Interviewer: What is the target?

Designer: It is a DUF4325 domain-containing protein from Alphaproteobacteria, and the sequence may cover just one domain. The binder is a nanobody. All the structures and binding effects we discuss are computed predictions, not measurements.

Interviewer: Here are the starting sequences, numbered straight along each chain rather than by an antibody scheme.

Target: MMMQTIDLDRLTGNGKVHNLSGHVRGLAARTEFGLDDLDTASAQVRVIVPDHVYSLSPSFVQGLFSASVKALGNNPATFFSHYEIVASELVRRQIDRAMLNITLDRDFTAN

Starting nanobody: EVQLVESGGGLVQAGGSLRLSCVASGIDISGDLVAWYRQPPGNERDWVATILDDDTSYADSVKGRFTVSRDNAKNTLYLQMNSLEPEDTATYYCWDSKYDIWGQGTLVTVSS

The two are predicted to dock like this:
């Protein structure tokens, strides 16, 4: 089946924005890309972070993905099996850090 | 060429301890978010513990009893399991998030 692609370059104003930050902005991006629907679909989601984006703040990543982690059973392996992250090494580590923080803050028994 | 290999499983009495190892080859896991999972017989694979750098996170069922650690010089992830209970019986797997790869698993059986 097809892979769905979301490209965070849509958020950079033609490359003018190099750092994505803010929980509210993460939630807005989640809505813009329709991640609630994609989290229930069987197709994988490729997330492209363009090279000119140097950082994603913890709050932005939480706004974008915290609901996905919950929807996917609070299970990091299930999350990364569903989401293919295409990003620089530095940005990937920022996403990994945010995932760890989400799991520290999660009550896995509530899901 | 890229592999994770778990070892250290076996039969242990309740209340006992066991240390699992996961050796990575073909990749360097020292900067990766890596985790332990377990699959009890006839059940789904459950998350156990995660480590990134020196920071760790644990499932509630194992907090205070299990400790995840790594030895970057040996490219190895460890799980120290203390105060083992029969409910800890499972095949234990390590997982690297960056490459989305799993080891083959090592069986831990905890008898009463």
């Amino acid at each position: 089946m097809m892979m769905q692609t979301i490209d965070l370059d849509r958020l950079t104003g033609n490359g003018k924005v190099h750092n994505l930050s803010g929980h509210v902005r993460g939630l807005a991006a989640r809505t813009e890309f329709g991640l609630d629907d994609l989290d229930t679909a069987s197709a994988q989601v490729r997330v492209i972070v363009p090279d000119h984006v140097y950082s994603l703040s913890p709050s932005f990543v939480q706004g974008l993905f915290s609901a996905s982690v919950k929807a996917l059973g609070n299970n990091p392996a299930t999350f990364f099996s569903h989401y293919e992250i295409v990003a620089s090494e530095l940005v990937r580590r920022q996403i990994d850090r945010a995932m760890l923080n989400i799991t520290l803050d999660r009550d896995f028994t509530a899901n | 060429e890229v592999q994770l290999v778990e070892s250290g499983g076996g039969l242990v009495q309740a209340g006992g301890s066991l240390r699992l190892s996961c050796v990575a080859s073909g990749i360097d896991i020292s900067g990766d978010l890596v985790a332990w999972y377990r699959q009890p017989p006839g059940n789904e694979r459950d998350w156990v513990a995660t480590i990134l750098d020196d920071d760790t996170s644990y499932a509630d069922s194992v907090k205070g009893r299990f400790t995840v650690s790594r030895d970057n010089a040996k490219n190895t992830l460890y799980l120290q399991m203390n105060s083992l209970e029969p409910e800890d019986t499972a095949t234990y797997y390590c997982w690297d998030s960056k490459y989305d790869i799993w080891g083959q698993g090592t069986l831990v059986t905890v008898s009463s």

What does the site look like?

Designer: It is mostly helical. The target offers nonpolar surface at Pro76, Ala77, Phe80, Leu100 and Leu104, and a charged stretch of Arg92, Arg93, Asp96 and Arg97. Its loops contribute residues such as Asn75 and Arg106. The nanobody meets this surface with both its CDR loops and its framework.

Interviewer: The first mutant is T56I, in CDR2. What does it do?

Designer: The binder's Thr56 only grazes the target's Leu104. With the change, predicted affinity rises sharply, and this becomes the running best. Isoleucine is just as peripheral, so the contacts don't explain the gain.

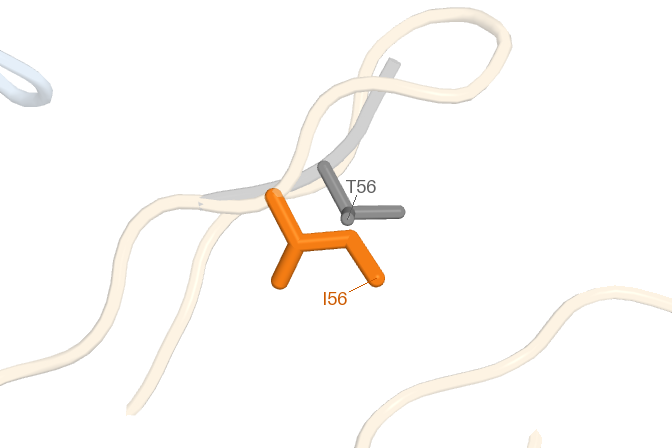
T56I, with no target residue near enough to draw; close-ups show the old side chain in gray, the new one in orange and target residues in blue. Here and below, any dashes link polar atoms that lie close in one sampled model; the discussion ignores those that don't recur across predictions.

Interviewer: What about G31S/D32N/K98D?

Designer: Gly31 and Asp32, in CDR1, have no lasting contact with the target, while Lys98, in CDR3, forms a salt bridge with the target's Glu89. The mutant is a far poorer predicted binder, and it has no reliable placement on the target. Turning that lysine into an acid may be responsible, but the three changes can't be separated here.

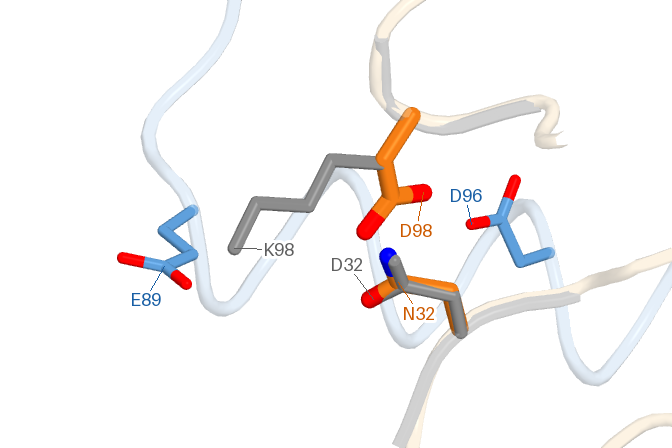
K98D and D32N overlaid on the earlier pose, with the target's Glu89 and Asp96.

Interviewer: And K98E by itself?

Designer: It replaces the same lysine that pairs with the target's Glu89. The predicted effect is strongly negative, again without a dependable binding pose. In this design, a negative charge at 98 probably exchanges attraction for repulsion, with the target's Asp96 also nearby.

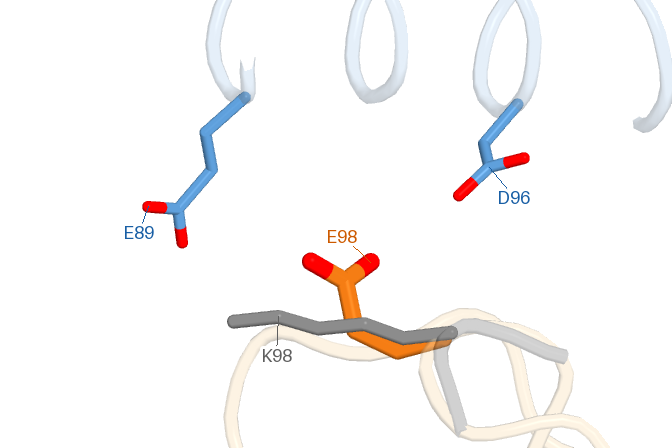
K98E overlaid on the earlier pose, with the target's Glu89 and Asp96.

Interviewer: What happens next door, with S97K?

Designer: The binder's Ser97, in CDR3, rests against the target's Phe80. The change is computed to be favorable and joins T56I in the running best. Lysine keeps the Phe80 contact and adds a salt bridge to the target's Asp96, while the framework's Trp47 picks up the target's Asn75. Lysine probably suits the spot because its hydrocarbon stem can lie along an aromatic ring while its charged tip reaches an acid.

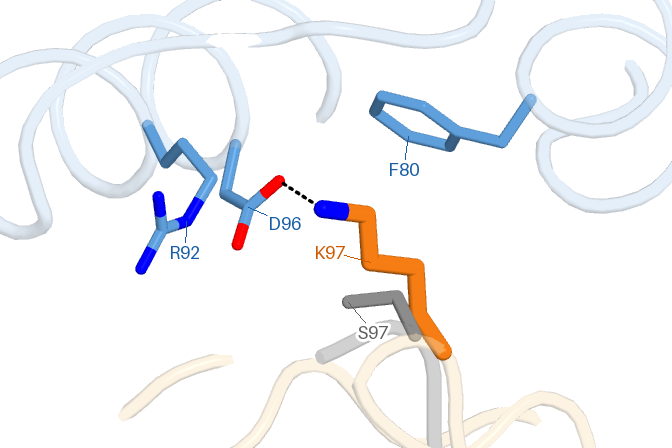
S97K with the target's Phe80, Arg92 and Asp96.

Interviewer: Suppose that lysine becomes aspartate, K97D?

Designer: That replaces the side chain spanning the target's Phe80 and Asp96. Predicted affinity falls steeply, and no trustworthy pose emerges. Aspartate has little nonpolar surface to offer the ring and would set a negative charge against Asp96, which supports the same reading of this position.

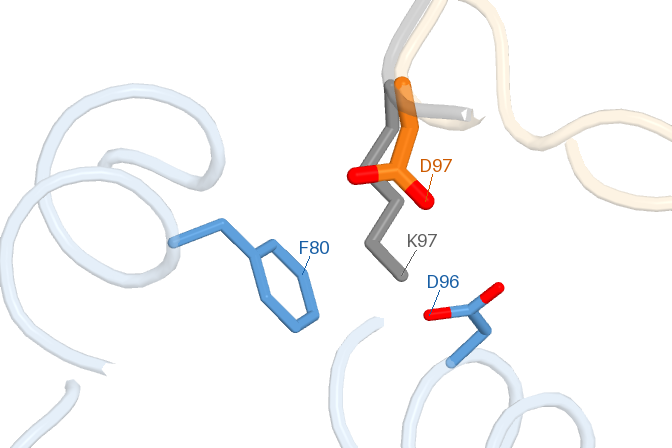
K97D overlaid on the earlier pose, with the target's Phe80 and Asp96.

Interviewer: How does L52F fare?

Designer: Leu52, in CDR2, lies against the target's Asp96 and Arg97. The mutant comes out behind in the prediction. Phenylalanine keeps those contacts and also reaches the target's Arg93, but elsewhere the binder's Asp60 ends up near the target's Asp107, a pairing of like charges. The larger ring may shift how the nanobody sits, so touching more of the target need not help.

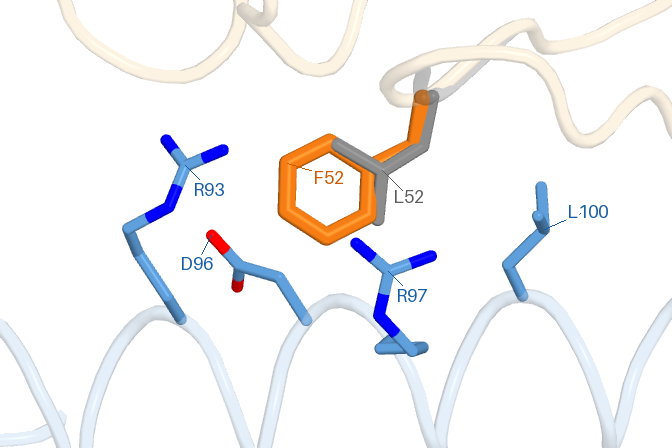
L52F with the target's Arg93, Asp96, Arg97 and Leu100.

Interviewer: What do you get from D55E/S57G/D100N?

Designer: In CDR2, Asp55 makes a salt bridge with the target's Arg97 and touches its Leu100. Ser57 hydrogen-bonds to the target's Thr103 and sits against both that residue and Leu104. The binder's Asp100, in CDR3, has no consistent contact.

Together the changes are computed to be unfavorable. Glu55 retains the salt bridge but loses the leucine contact, Gly57 only brushes the target's Leu104, and the binder's Asn100 stays uninvolved. Trp47 on the binder also loses the target's Asn75. Looser packing is a plausible cause, though no single change can be blamed.

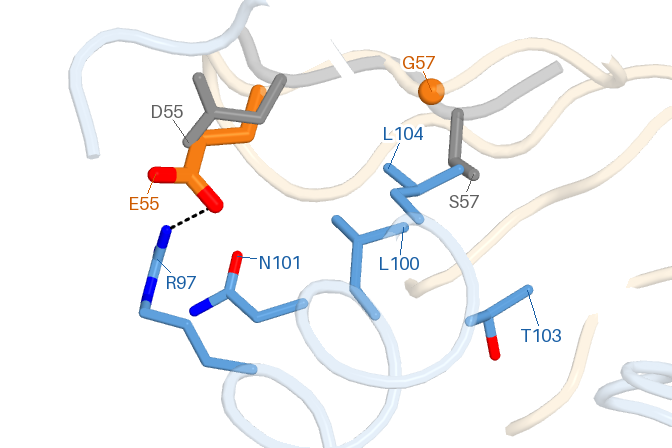
D55E and S57G with the target's Arg97, Leu100, Asn101, Thr103 and Leu104.

Interviewer: Over in CDR1, what about L33N?

Designer: The binder's Leu33 nestles against the target's Asp96. The predicted effect is negative, and large, with the complex left poorly defined. Although its neighbor is an acid, leucine may serve mainly as a nonpolar filler, a job the shorter, polar asparagine would do badly.

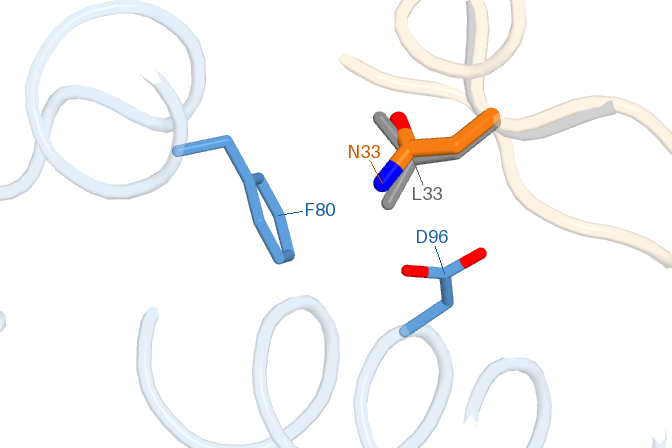
L33N overlaid on the earlier pose, with the target's Phe80 and Asp96.

Interviewer: And L52Y?

Designer: This again replaces the leucine beside the target's Asp96 and Arg97. The mutant comes out far behind in the prediction, and its position on the target is uncertain. Both aromatic residues trail leucine, which suggests limited room. Tyrosine's hydroxyl may add further crowding, or be buried without a partner.

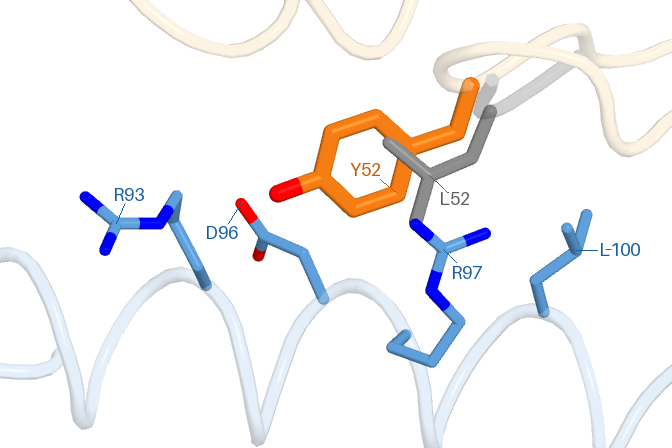
L52Y with the target's Arg93, Asp96, Arg97 and Leu100.

Interviewer: How about G31P/L52K/S57T?

Designer: In the running best, the backbone of Gly31 hydrogen-bonds to the target's Arg93. Leu52 meets the target's Asp96 and Arg97, and Ser57 engages its Thr103 and Leu104. Predicted affinity falls a long way, and the mutant finds no convincing pose. Proline could constrain CDR1, lysine would bring positive charge toward the target's arginines, and threonine adds a branch at a close contact. Any of these might contribute.

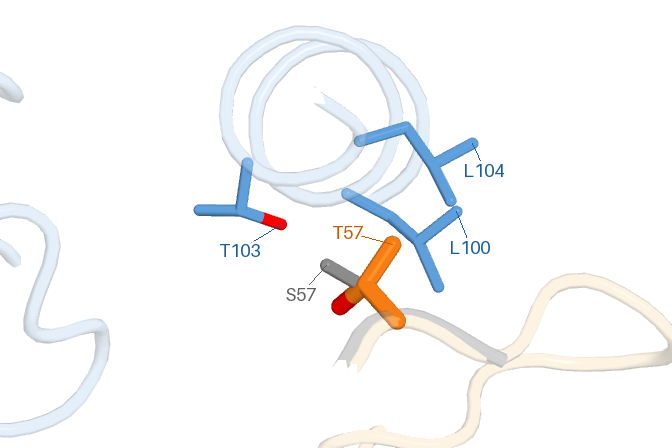
S57T overlaid on the earlier pose, with the target's Leu100, Thr103 and Leu104.

Interviewer: What does L33Q do?

Designer: It swaps the leucine against the target's Asp96 for an amide longer than asparagine. This is a much poorer predicted binder, with no dependable docking arrangement. Since the extra length doesn't rescue it, the likelier problem is the loss of leucine's nonpolar, branched shape.

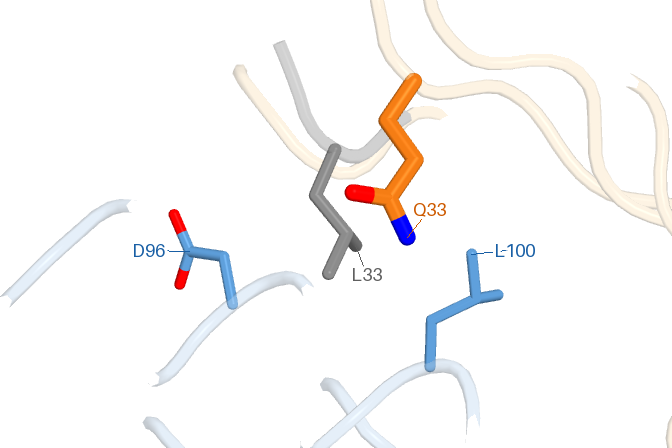
L33Q with the target's Asp96 and Leu100.

Interviewer: And I51R, in CDR2?

Designer: The binder's Ile51 makes only glancing contact with the target's Leu100. Predicted affinity is essentially unchanged, so the running best keeps isoleucine. Arginine makes the same faint contact, suggesting that this side chain contributes little to the interface.

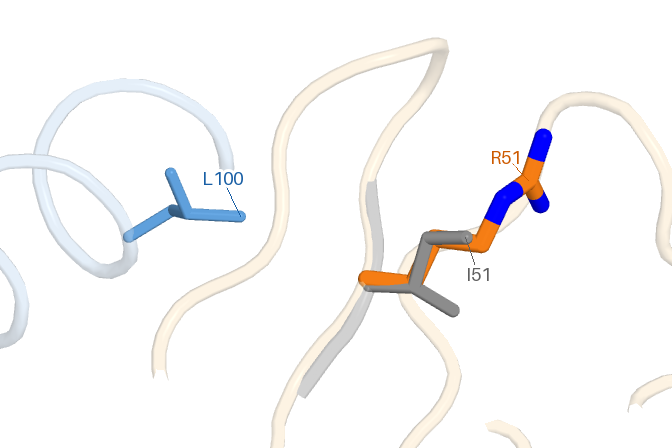
I51R with the target's Leu100.

Interviewer: What about D53Y?

Designer: Asp53, in CDR2, forms salt bridges with the target's Arg93 and Arg97. The change is computed to be highly unfavorable. Tyrosine still leans on Arg97, but the salt bridges vanish, as does the hydrogen bond from the binder's Gly31 backbone to the target's Arg93. A ring against an arginine appears to be a poor substitute for an opposite charge here.

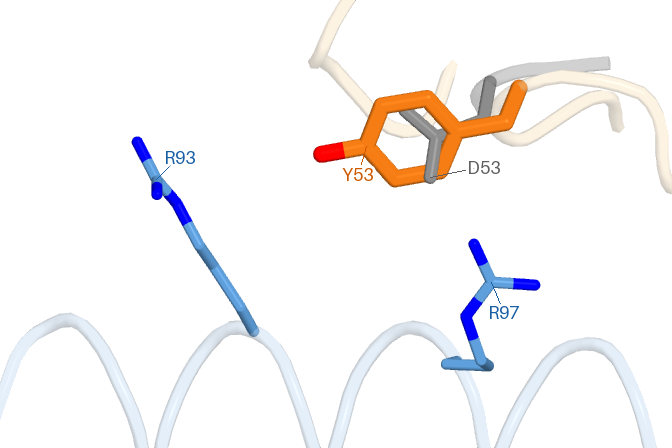
D53Y with the target's Arg93 and Arg97.

Interviewer: What happens with K98D alone, on the running best?

Designer: In this design, which carries Lys97, the binder's Lys98 no longer has a steady partner on the target. The mutant comes out ahead in the prediction and becomes the running best. Asp98 lies near the like-charged Asp96 of the target, so its own contacts don't explain the gain, although the binder's Asp55 acquires a salt bridge to the target's Arg106.

The contrast with the earlier acids at 98 probably reflects context. Those removed a working salt bridge. Now there is none to lose, and the binder's Lys97 may offset the repulsion.

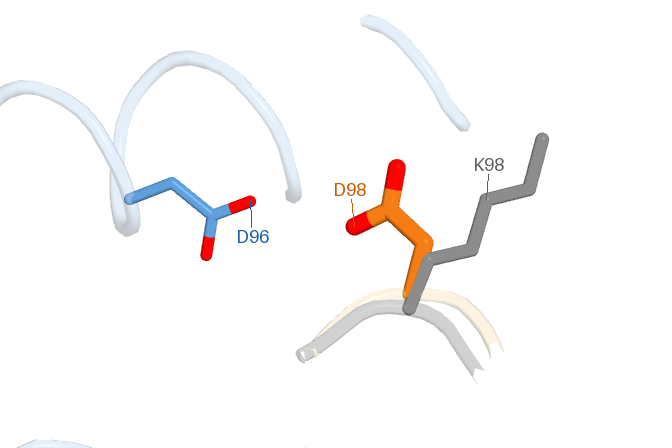
K98D with the target's Asp96.

Interviewer: How does A35F/D53F/W95F turn out?

Designer: Ala35, in CDR1, is at the fringe of the target's Pro76. Asp53 pairs with the target's Arg93 and Arg97, and Trp95, in CDR3, covers its Pro76 and Ala77. The predicted effect is heavily negative, and the pose can't be trusted. Losing the acid at 53 could be enough, judging by D53Y, so this says little about the other two positions.

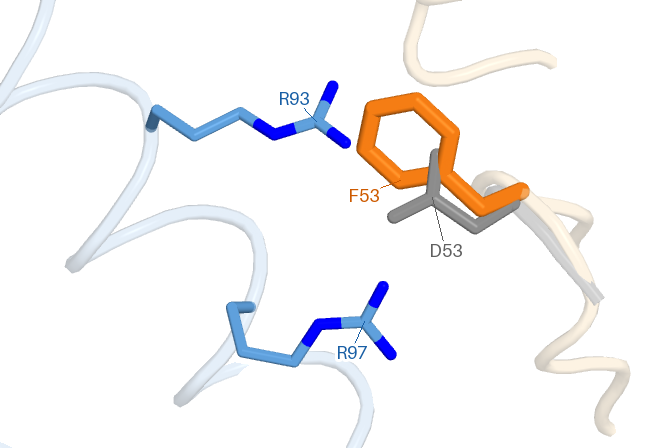
D53F overlaid on the earlier pose, with the target's Arg93 and Arg97.

Interviewer: And G31Q/L52R/S57I?

Designer: Gly31 has its backbone bond to the target's Arg93. Leu52 now touches the target's Leu100 as well as Asp96 and Arg97, while Ser57 hydrogen-bonds to its Thr103 and contacts Leu104. The mutant is a far poorer predicted binder, lacking a well-defined pose. Arginine at 52 would face the target's own arginines, and isoleucine may be too bulky at 57, but neither is isolated.

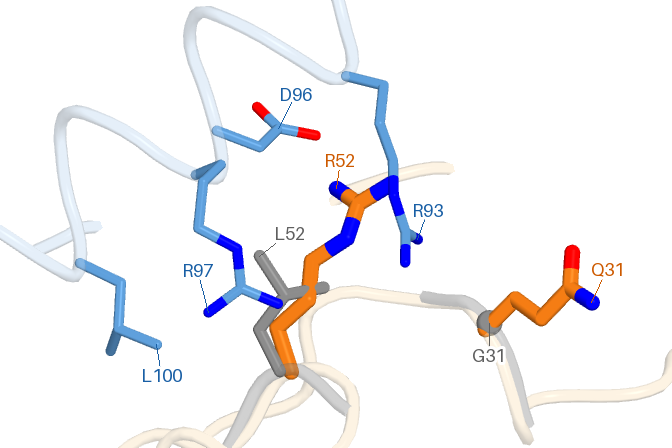
L52R and G31Q overlaid on the earlier pose, with the target's Arg93, Asp96, Arg97 and Leu100.

Interviewer: What about G31Q/S57A/D98E?

Designer: Gly31 and Ser57 start with those same contacts, and the binder's Asp98 sits near the target's Asp96. Predicted affinity rises, and all three changes enter the running best.

Gln31 preserves the backbone bond to the target's Arg93. Ala57 gives up its hydrogen bond but fits against the target's Thr103 and Leu104. Glu98, still near the target's Asp96, reaches a salt bridge with its Arg92. The binder also gains a salt bridge from Asp32 to the target's Arg93, and a backbone hydrogen bond between Leu52 and the target's Arg97. Better pairing with the arginines may explain the gain, but the credit belongs to the set.

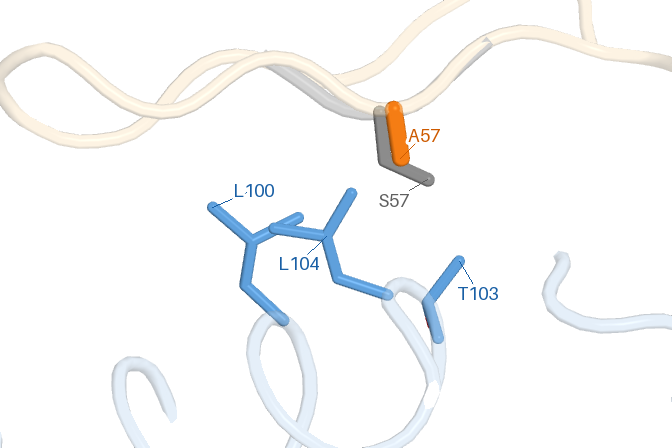
S57A with the target's Leu100, Thr103 and Leu104.

Interviewer: And L33R?

Designer: The binder's Leu33 now touches the target's Pro76 along with Asp96. The change is computed to be very unfavorable, leaving no credible pose. Arginine could in principle pair with that aspartate, but like both amides it gives up a compact nonpolar side chain, which seems to matter more.

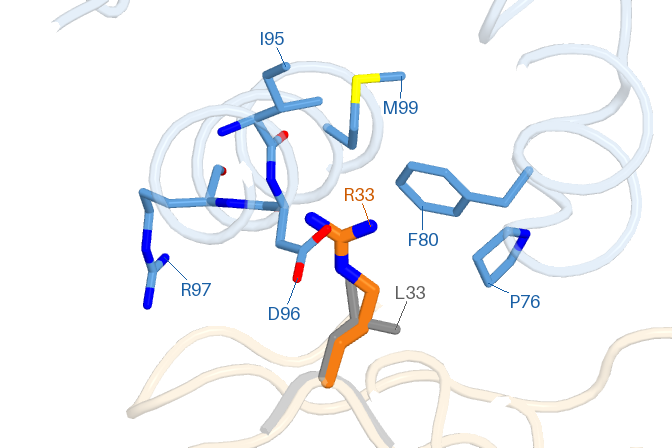
L33R overlaid on the earlier pose, with target residues including Pro76, Phe80, Asp96 and Arg97.

Interviewer: Which design is best overall?

Designer: The one carrying G31Q/T56I/S57A/S97K/K98E relative to the start. It is a far better predicted binder than the starting nanobody, and its interface is modelled with confidence.

Final nanobody: EVQLVESGGGLVQAGGSLRLSCVASGIDISQDLVAWYRQPPGNERDWVATILDDDIAYADSVKGRFTVSRDNAKNTLYLQMNSLEPEDTATYYCWDKEYDIWGQGTLVTVSS

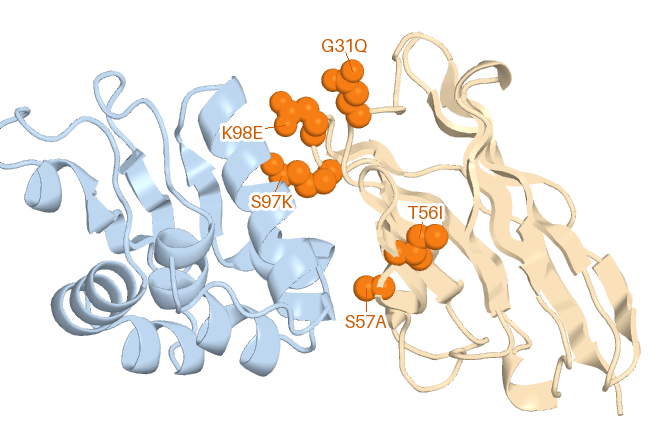
The whole final complex, with the target in pale blue, the binder in pale orange and side chains that differ from the start as orange spheres.

Interviewer: So what does this target want from a binder?

Designer: The predictions favor acids facing its arginines. The binder's Asp53 has the clearest support, and Asp32, Asp55 and Glu98 extend that pairing. At binder position 97 they favor lysine, spanning the target's Phe80 and Asp96. They also favor leucine at 33 and 52, isoleucine at 56 for reasons the contacts don't reveal, and, more tentatively, a small side chain such as alanine at 57. The binder's Tyr37, Trp47, Trp95 and Trp102 cover the target's stretch from Asn75 to Ala77, though none is changed on its own.

The predictions argue against polar or charged residues at binder position 33, aromatic rings at 52 or 53, and aspartate at 97. An acid at 98 depends on its surroundings: it is disfavored while Lys98 pairs with the target's Glu89, and favored only in designs that already carry Lys97.